# Mutational analysis of a minibinder against a YbaB/EbfC family protein

The target is a YbaB/EbfC family DNA-binding protein from Gordonia.

Target sequence: MLAELDRQRTELDRAATALSTLTSRALSTDRLVSVTVNARGLLVDVTIEPLALRRYRADQLAALLTGLSGQADEALRRQRESILRAAADPEPTLADVRDGSGRGDDV

Starting binder sequence: MNEKLRLNVEMPRELIVKLLKVGLSPEDQEDLQEIQDKHAKKLAKYADDDEMIEKLQDEFFKEVEEFIEEVKEKQ

A model of the two together, with the target as the first chain:
């Protein structure tokens, strides 16, 4: 059916666009430091608020940046996996299975 | 003066750590921003030339390393 094929192509195009523009941002608990990584794992945006520059020693900021970049990389990996999974199964019909009652009989 | 530090071009984490450790005055932060802006303009000019992009990034990293040394000498 043409509508189903067109929907599959639309989902693939959406996945390709999402992958090409994928970035991920991590923010420190105190919200004073943020990092953004791209799909290659490079830091493309780092913002450090003035209070963080006064509050933390340089080695503490370095450790914080390292931790945030790792968190952003991990989140990016999960986002990529989610996009690829959605593209592989763009129409999961896992709505509940109802028998006998006209509604779901399990939950 | 008490402005946030923002790095908005691609940089290795190790280089950012060096910038934090050296301690940047407000004037140094403005100088660093000019270096970043110059680099961003060069990258935009050669956006489809991967070999030039790699060369410009290497030159940018070297320029930031030299900037760090200049800041250390003022202190």

All structures and binding outcomes below are computed predictions, not measurements.

## Round 1: N2V

Binder N2, in the N-terminal loop, only grazes target P50. The N2V variant is predicted to bind about as well as the starting design, which remains the baseline. Valine also just brushes P50, probably too lightly for its hydrophobicity to matter. Elsewhere, binder K21 loses contact with target A58.

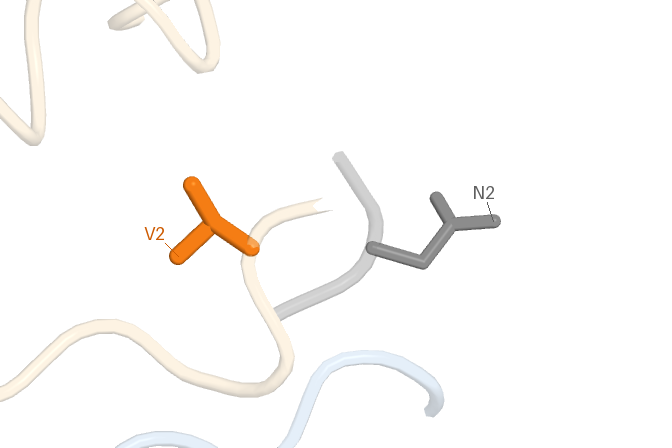
N2V, with the old binder superposed on the new pose (old side chain gray, new orange); target residues, otherwise blue, are too distant to appear. In every panel, a dashed line is a polar contact in that particular model; the discussion ignores those that don't recur across predictions.

## Round 2: R6I+V9M+E10I

Binder strand residue R6 forms a salt bridge with target D45. In the following loop, V9 skims target L43 and V44, while E10 hydrogen-bonds to target N38 and rests against L42 and V44. The predicted effect of R6I+V9M+E10I is weaker binding. The variant cannot be placed reliably. Lost polar partnerships may be responsible, but no single mutation is isolated.

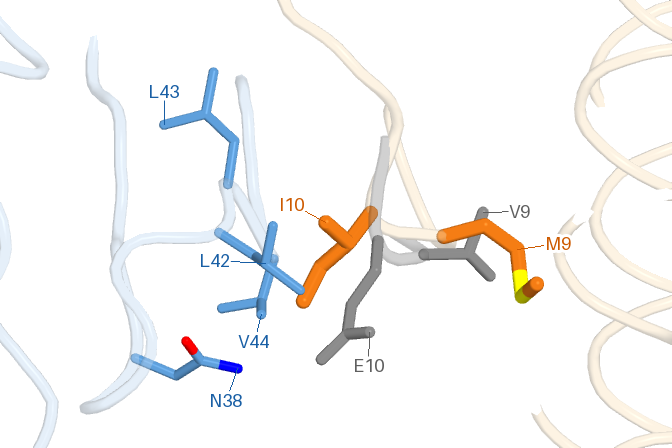
E10I and V9M, superposed on the earlier pose, beside target N38, L42, L43 and V44.

## Round 3: V9Y

Binder V9 lies at the fringe of target L43 and V44. With V9Y, binding would be expected to stay about the same, so the baseline stands. Tyrosine keeps that marginal contact, suggesting that its ring finds little to cover. Binder R13 no longer leans on target T66.

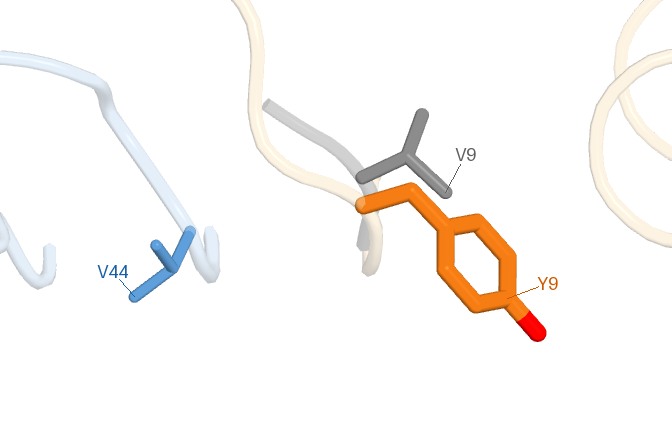
V9Y beside target V44.

## Round 4: L20Y

L20, on the binder's first helix, sits against target I48 and L61. Predicted affinity following L20Y decreases relative to the baseline. No dependable complex emerges; the bulky, hydroxyl-bearing ring may fit this aliphatic patch poorly.

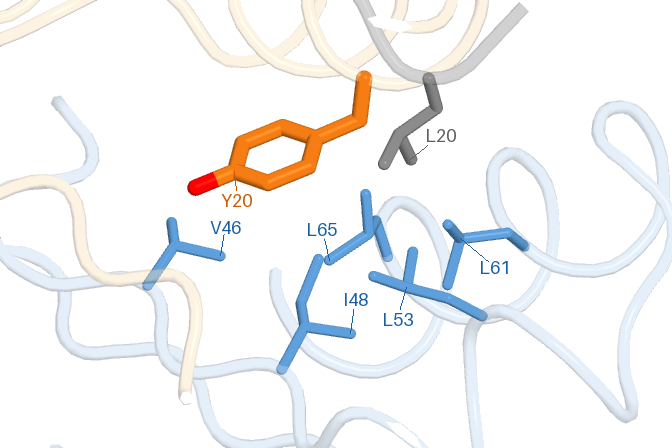
L20Y with target V46, I48, L53, L61 and L65.

## Round 5: L7I

Binder strand residue L7 contacts target V46 and shares a backbone hydrogen bond with it. Calculations indicate that L7I favors complex formation, and it enters the baseline. Isoleucine keeps both interactions, so the contacts do not explain the gain. Its β-branched side chain may favor the extended conformation needed for strand pairing.

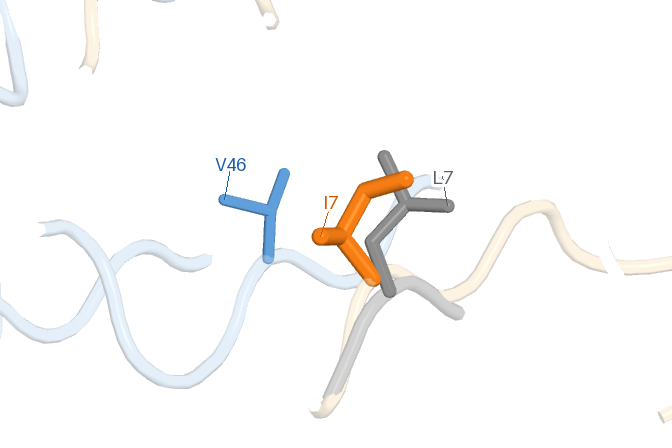
L7I beside target V46.

## Round 6: K4I+L20I+G23I

Binder loop residue K4 lies against target T47, E49 and P50, and binder L20 against target I48, L61, A62 and L65. G23, in a binder loop, has no persistent partner. K4I+L20I+G23I is expected to weaken binding greatly. The bound arrangement is uncertain; altering two contact sites at once is a plausible cause.

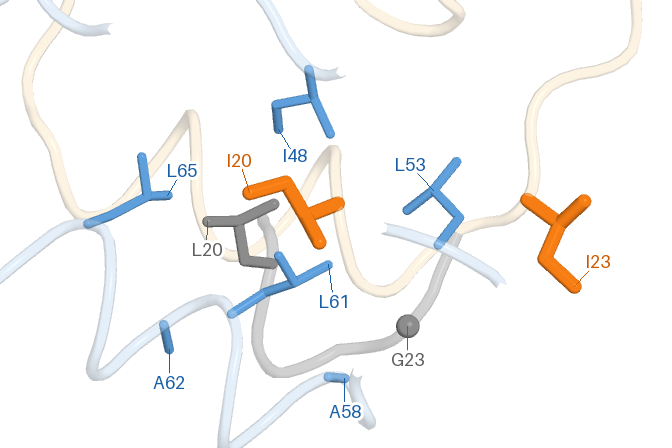
L20I and G23I with target I48, L53, A58, L61, A62 and L65.

## Round 7: I7L+K21A+V22N

Binder I7 pairs with target V46. On the binder helix, K21 meets target A62, while V22 makes no lasting contact. The I7L+K21A+V22N variant is predicted to bind far more weakly than the baseline. It has no reliable placement. Undoing L7I probably contributes, and the helix mutations may add to the loss.

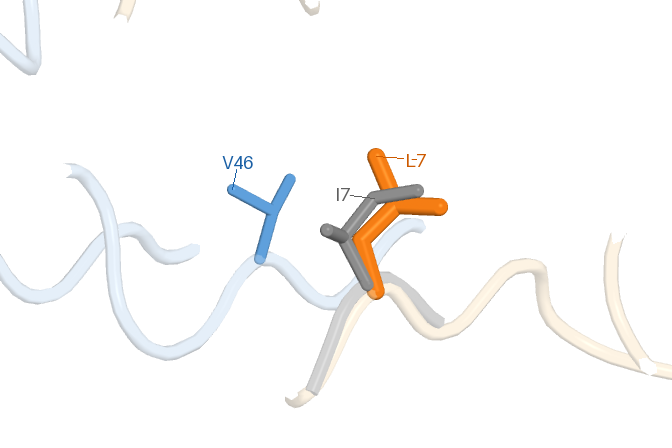
I7L beside target V46.

## Round 8: E3F

E3, in the binder's N-terminal loop, rests on target P50. The expected effect of E3F is that binding gets weaker. Phenylalanine only brushes target I48, E49, P50 and L53, suggesting that the ring finds no snug site despite the nearby hydrophobic surface.

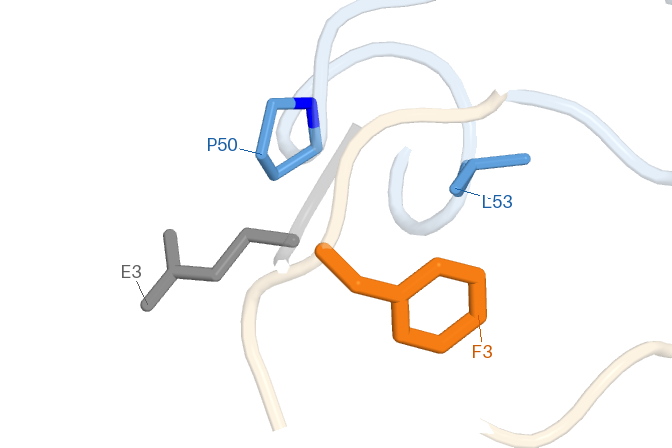
E3F with target P50 and L53.

## Round 9: L5A

Binder strand residue L5 shares a backbone hydrogen bond with target I48 and nestles against I48 and L53. With L5A, binding is predicted to be severely compromised. The complex is no longer well defined. Alanine can make the same backbone bond, so the loss likely reflects leucine's missing hydrophobic bulk or alanine's lower strand preference.

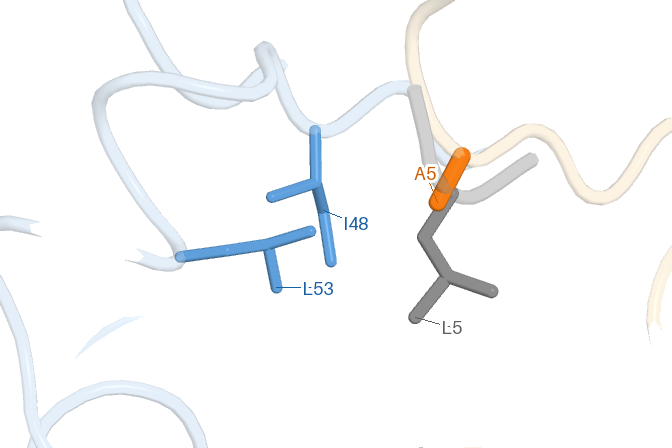
L5A with target I48 and L53.

## Round 10: K4I

Binder K4 lies across target T47, E49 and P50. Following K4I alone, computed affinity decreases sharply, with no trustworthy binding geometry. Lysine's reach and positive charge probably suit target E49, its salt-bridge partner in the starting design. This mutation could suffice to explain round 6.

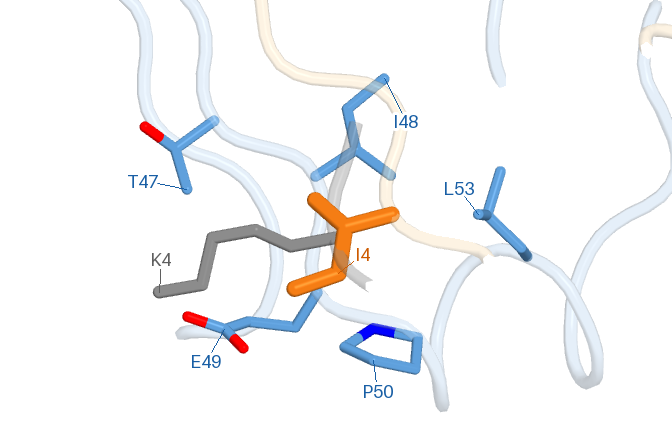
K4I with target T47, I48, E49, P50 and L53.

## Round 11: E10D

In the baseline, binder E10 hydrogen-bonds to target N38, forms a salt bridge with R40 and contacts L42 and V44. Calculations indicate that E10D disfavors complex formation. Aspartate retains the L42 and V44 contacts but loses both polar interactions. Its charge is the same, so it is probably one methylene too short.

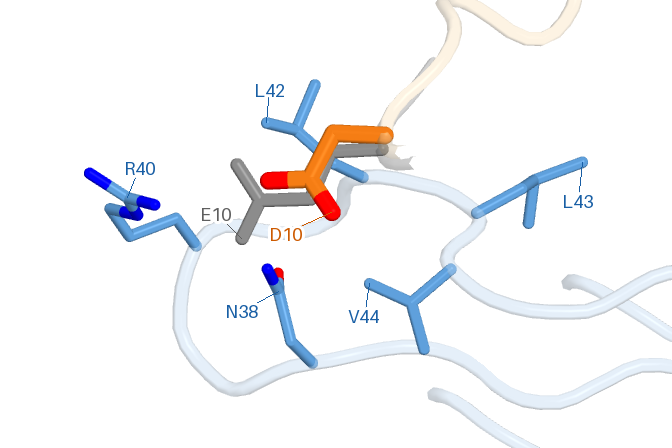
E10D with target N38, R40, L42, L43 and V44.

## Round 12: V9W

Binder V9 makes only glancing contact with target L43 and V44. V9W is expected to weaken binding substantially, and the variant's position is unresolved. Since tyrosine is tolerated here, the larger indole may exceed what the loop can accommodate.

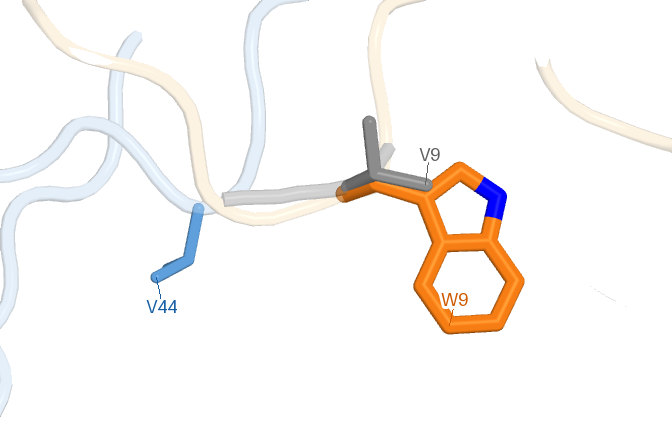
V9W beside target V44.

## Round 13: K4W+R6M+E10M

Binder K4 contacts target T47, E49 and P50; binder R6 pairs with target D45 and hydrogen-bonds to T47; binder E10 engages target N38, R40, L42 and V44. Against the baseline, K4W+R6M+E10M is modelled as binding much more weakly. No credible complex results. Removing three charges that complement the target is a likely cause, although their shares cannot be separated.

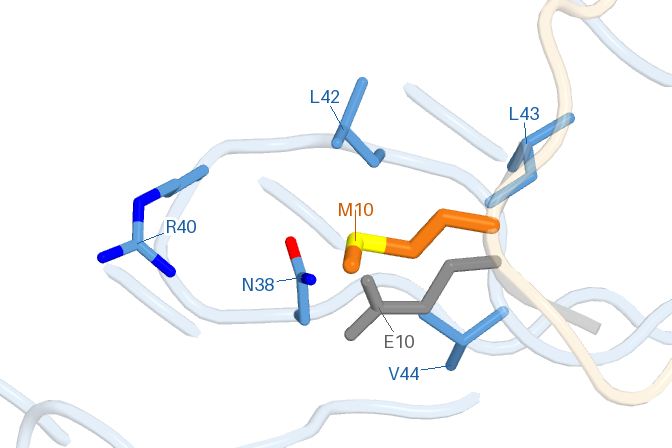
E10M with target N38, R40, L42, L43 and V44.

## Round 14: M1S+E3S+V9F

In the binder's loops, M1 has no stable partner, E3 rests on target P50, and V9 skims target L43 and V44. The predicted effect of M1S+E3S+V9F is much stronger binding, and all three join the baseline. The new side chains make only light contacts: S1 with target P50 and R54, S3 with P50 and L53, and F9 with L43 and V44.

Binder R13 gains a salt bridge with target D73, while binder R6 loses its hydrogen bond to T47 and binder I7 its packing against V46. The new bridge may help, but the gain cannot be assigned to any one mutation.

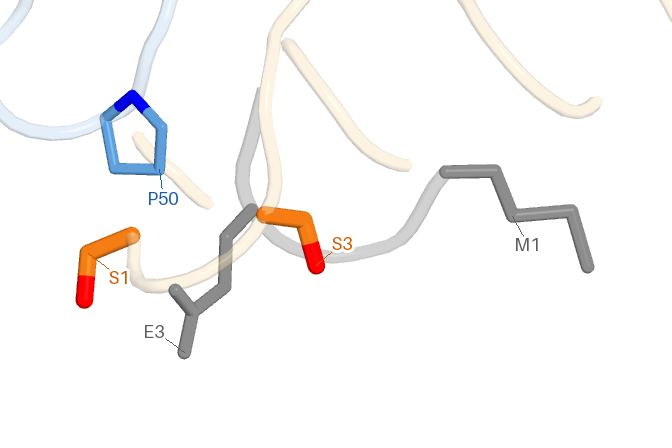
E3S and M1S near target P50.

## Round 15: L20Q

Binder L20 fits among target I48, L61, A62 and L65. With L20Q, binding is expected to be heavily compromised. The binder shifts, and its glutamine lies against target S20, hydrogen-bonding to that residue's backbone. Binder F9 gains contact with target L43, V44 and V46, but binder K4, L5 and E10 lose interactions with target T47, L53 and N38, respectively. The hydrophobic patch appears unsuited to a polar amide.

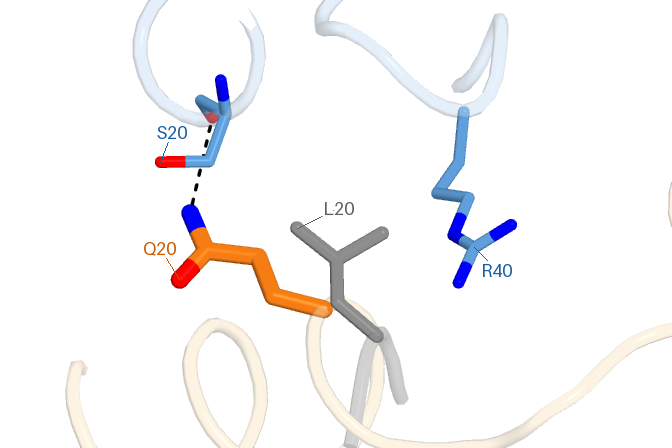
L20Q with target S20 and R40, the old binder superposed on the new pose.

## Round 16: I16V

Binder helix residue I16 contacts target L43, V46 and L65. Predicted affinity following I16V increases, and the mutation is carried forward. Valine retains L43 and L65 but not V46, and binder E10 loses contact with target V44. These losses do not explain the gain; a smaller side chain may let the helix settle more comfortably.

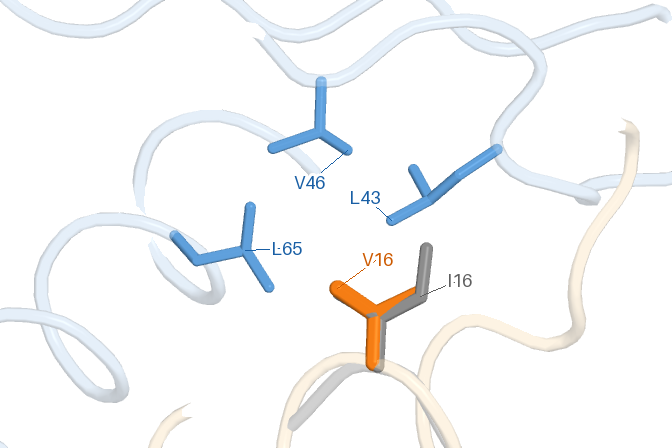
I16V with target L43, V46 and L65.

## Round 17: I7Y+E10Q+V17Q

Binder I7 bonds to the backbone of target V46, and binder E10 engages target N38, R40 and L42. V17, on the binder helix, grazes target A62, L65 and T66. Calculations indicate that I7Y+E10Q+V17Q strongly disfavors complex formation. New contacts cannot be assigned reliably. Losing the charge opposite R40 and crowding the strand are both possible causes.

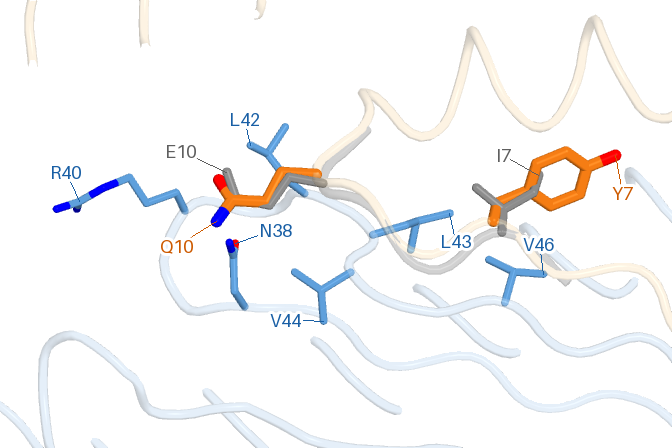
E10Q and I7Y with target N38, R40, L42, L43, V44 and V46.

## Round 18: G23Y

G23, in the loop after the binder's first helix, just reaches target A58. G23Y is expected to weaken binding greatly. Tyrosine finds no consistent partner, and binder L20 loses target A62, although binder R6 regains target T47 and binder E10 regains target V44. Glycine may permit a turn that keeps the helix seated.

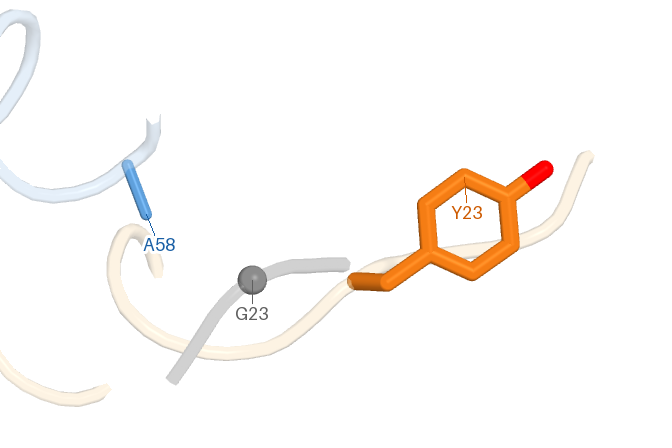
G23Y near target A58.

## Final design and target preferences

The best design carries M1S+E3S+L7I+V9F+I16V. It is predicted to bind far better than the start, through a confidently modelled interface.

Final binder sequence: SNSKLRINFEMPRELVVKLLKVGLSPEDQEDLQEIQDKHAKKLAKYADDDEMIEKLQDEFFKEVEEFIEEVKEKQ

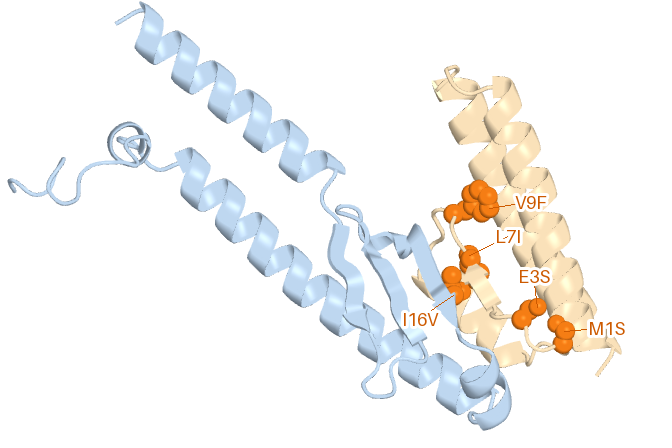
The final complex, with the target pale blue, the binder pale orange and side chains that differ from the start as orange spheres.

The predictions favor a binder that pairs with the target's strand, through backbone hydrogen bonds from binder L5, I7 and M11 to target I48, V46 and L43. Leucine is preferred over alanine at position 5, and isoleucine over leucine at 7. Long, charged side chains surround this pairing: binder K4, R6, E10 and R13 complement target E49, D45, R40 and D73, respectively.

On the binder helix, the predictions favor aliphatic residues of the proper size: valine at 16 against target L43 and L65, and leucine at 20 against target I48, L61, A62 and L65. Serines at binder positions 1 and 3 with phenylalanine at 9 are supported only as a set.

The calculations argue against replacing the binder's interface charges with hydrophobic residues, shortening E10, or placing tyrosine or glutamine at 20. Peripheral positions also need care, since phenylalanine at 3, tryptophan at 9 and tyrosine at 23 each lower predicted binding.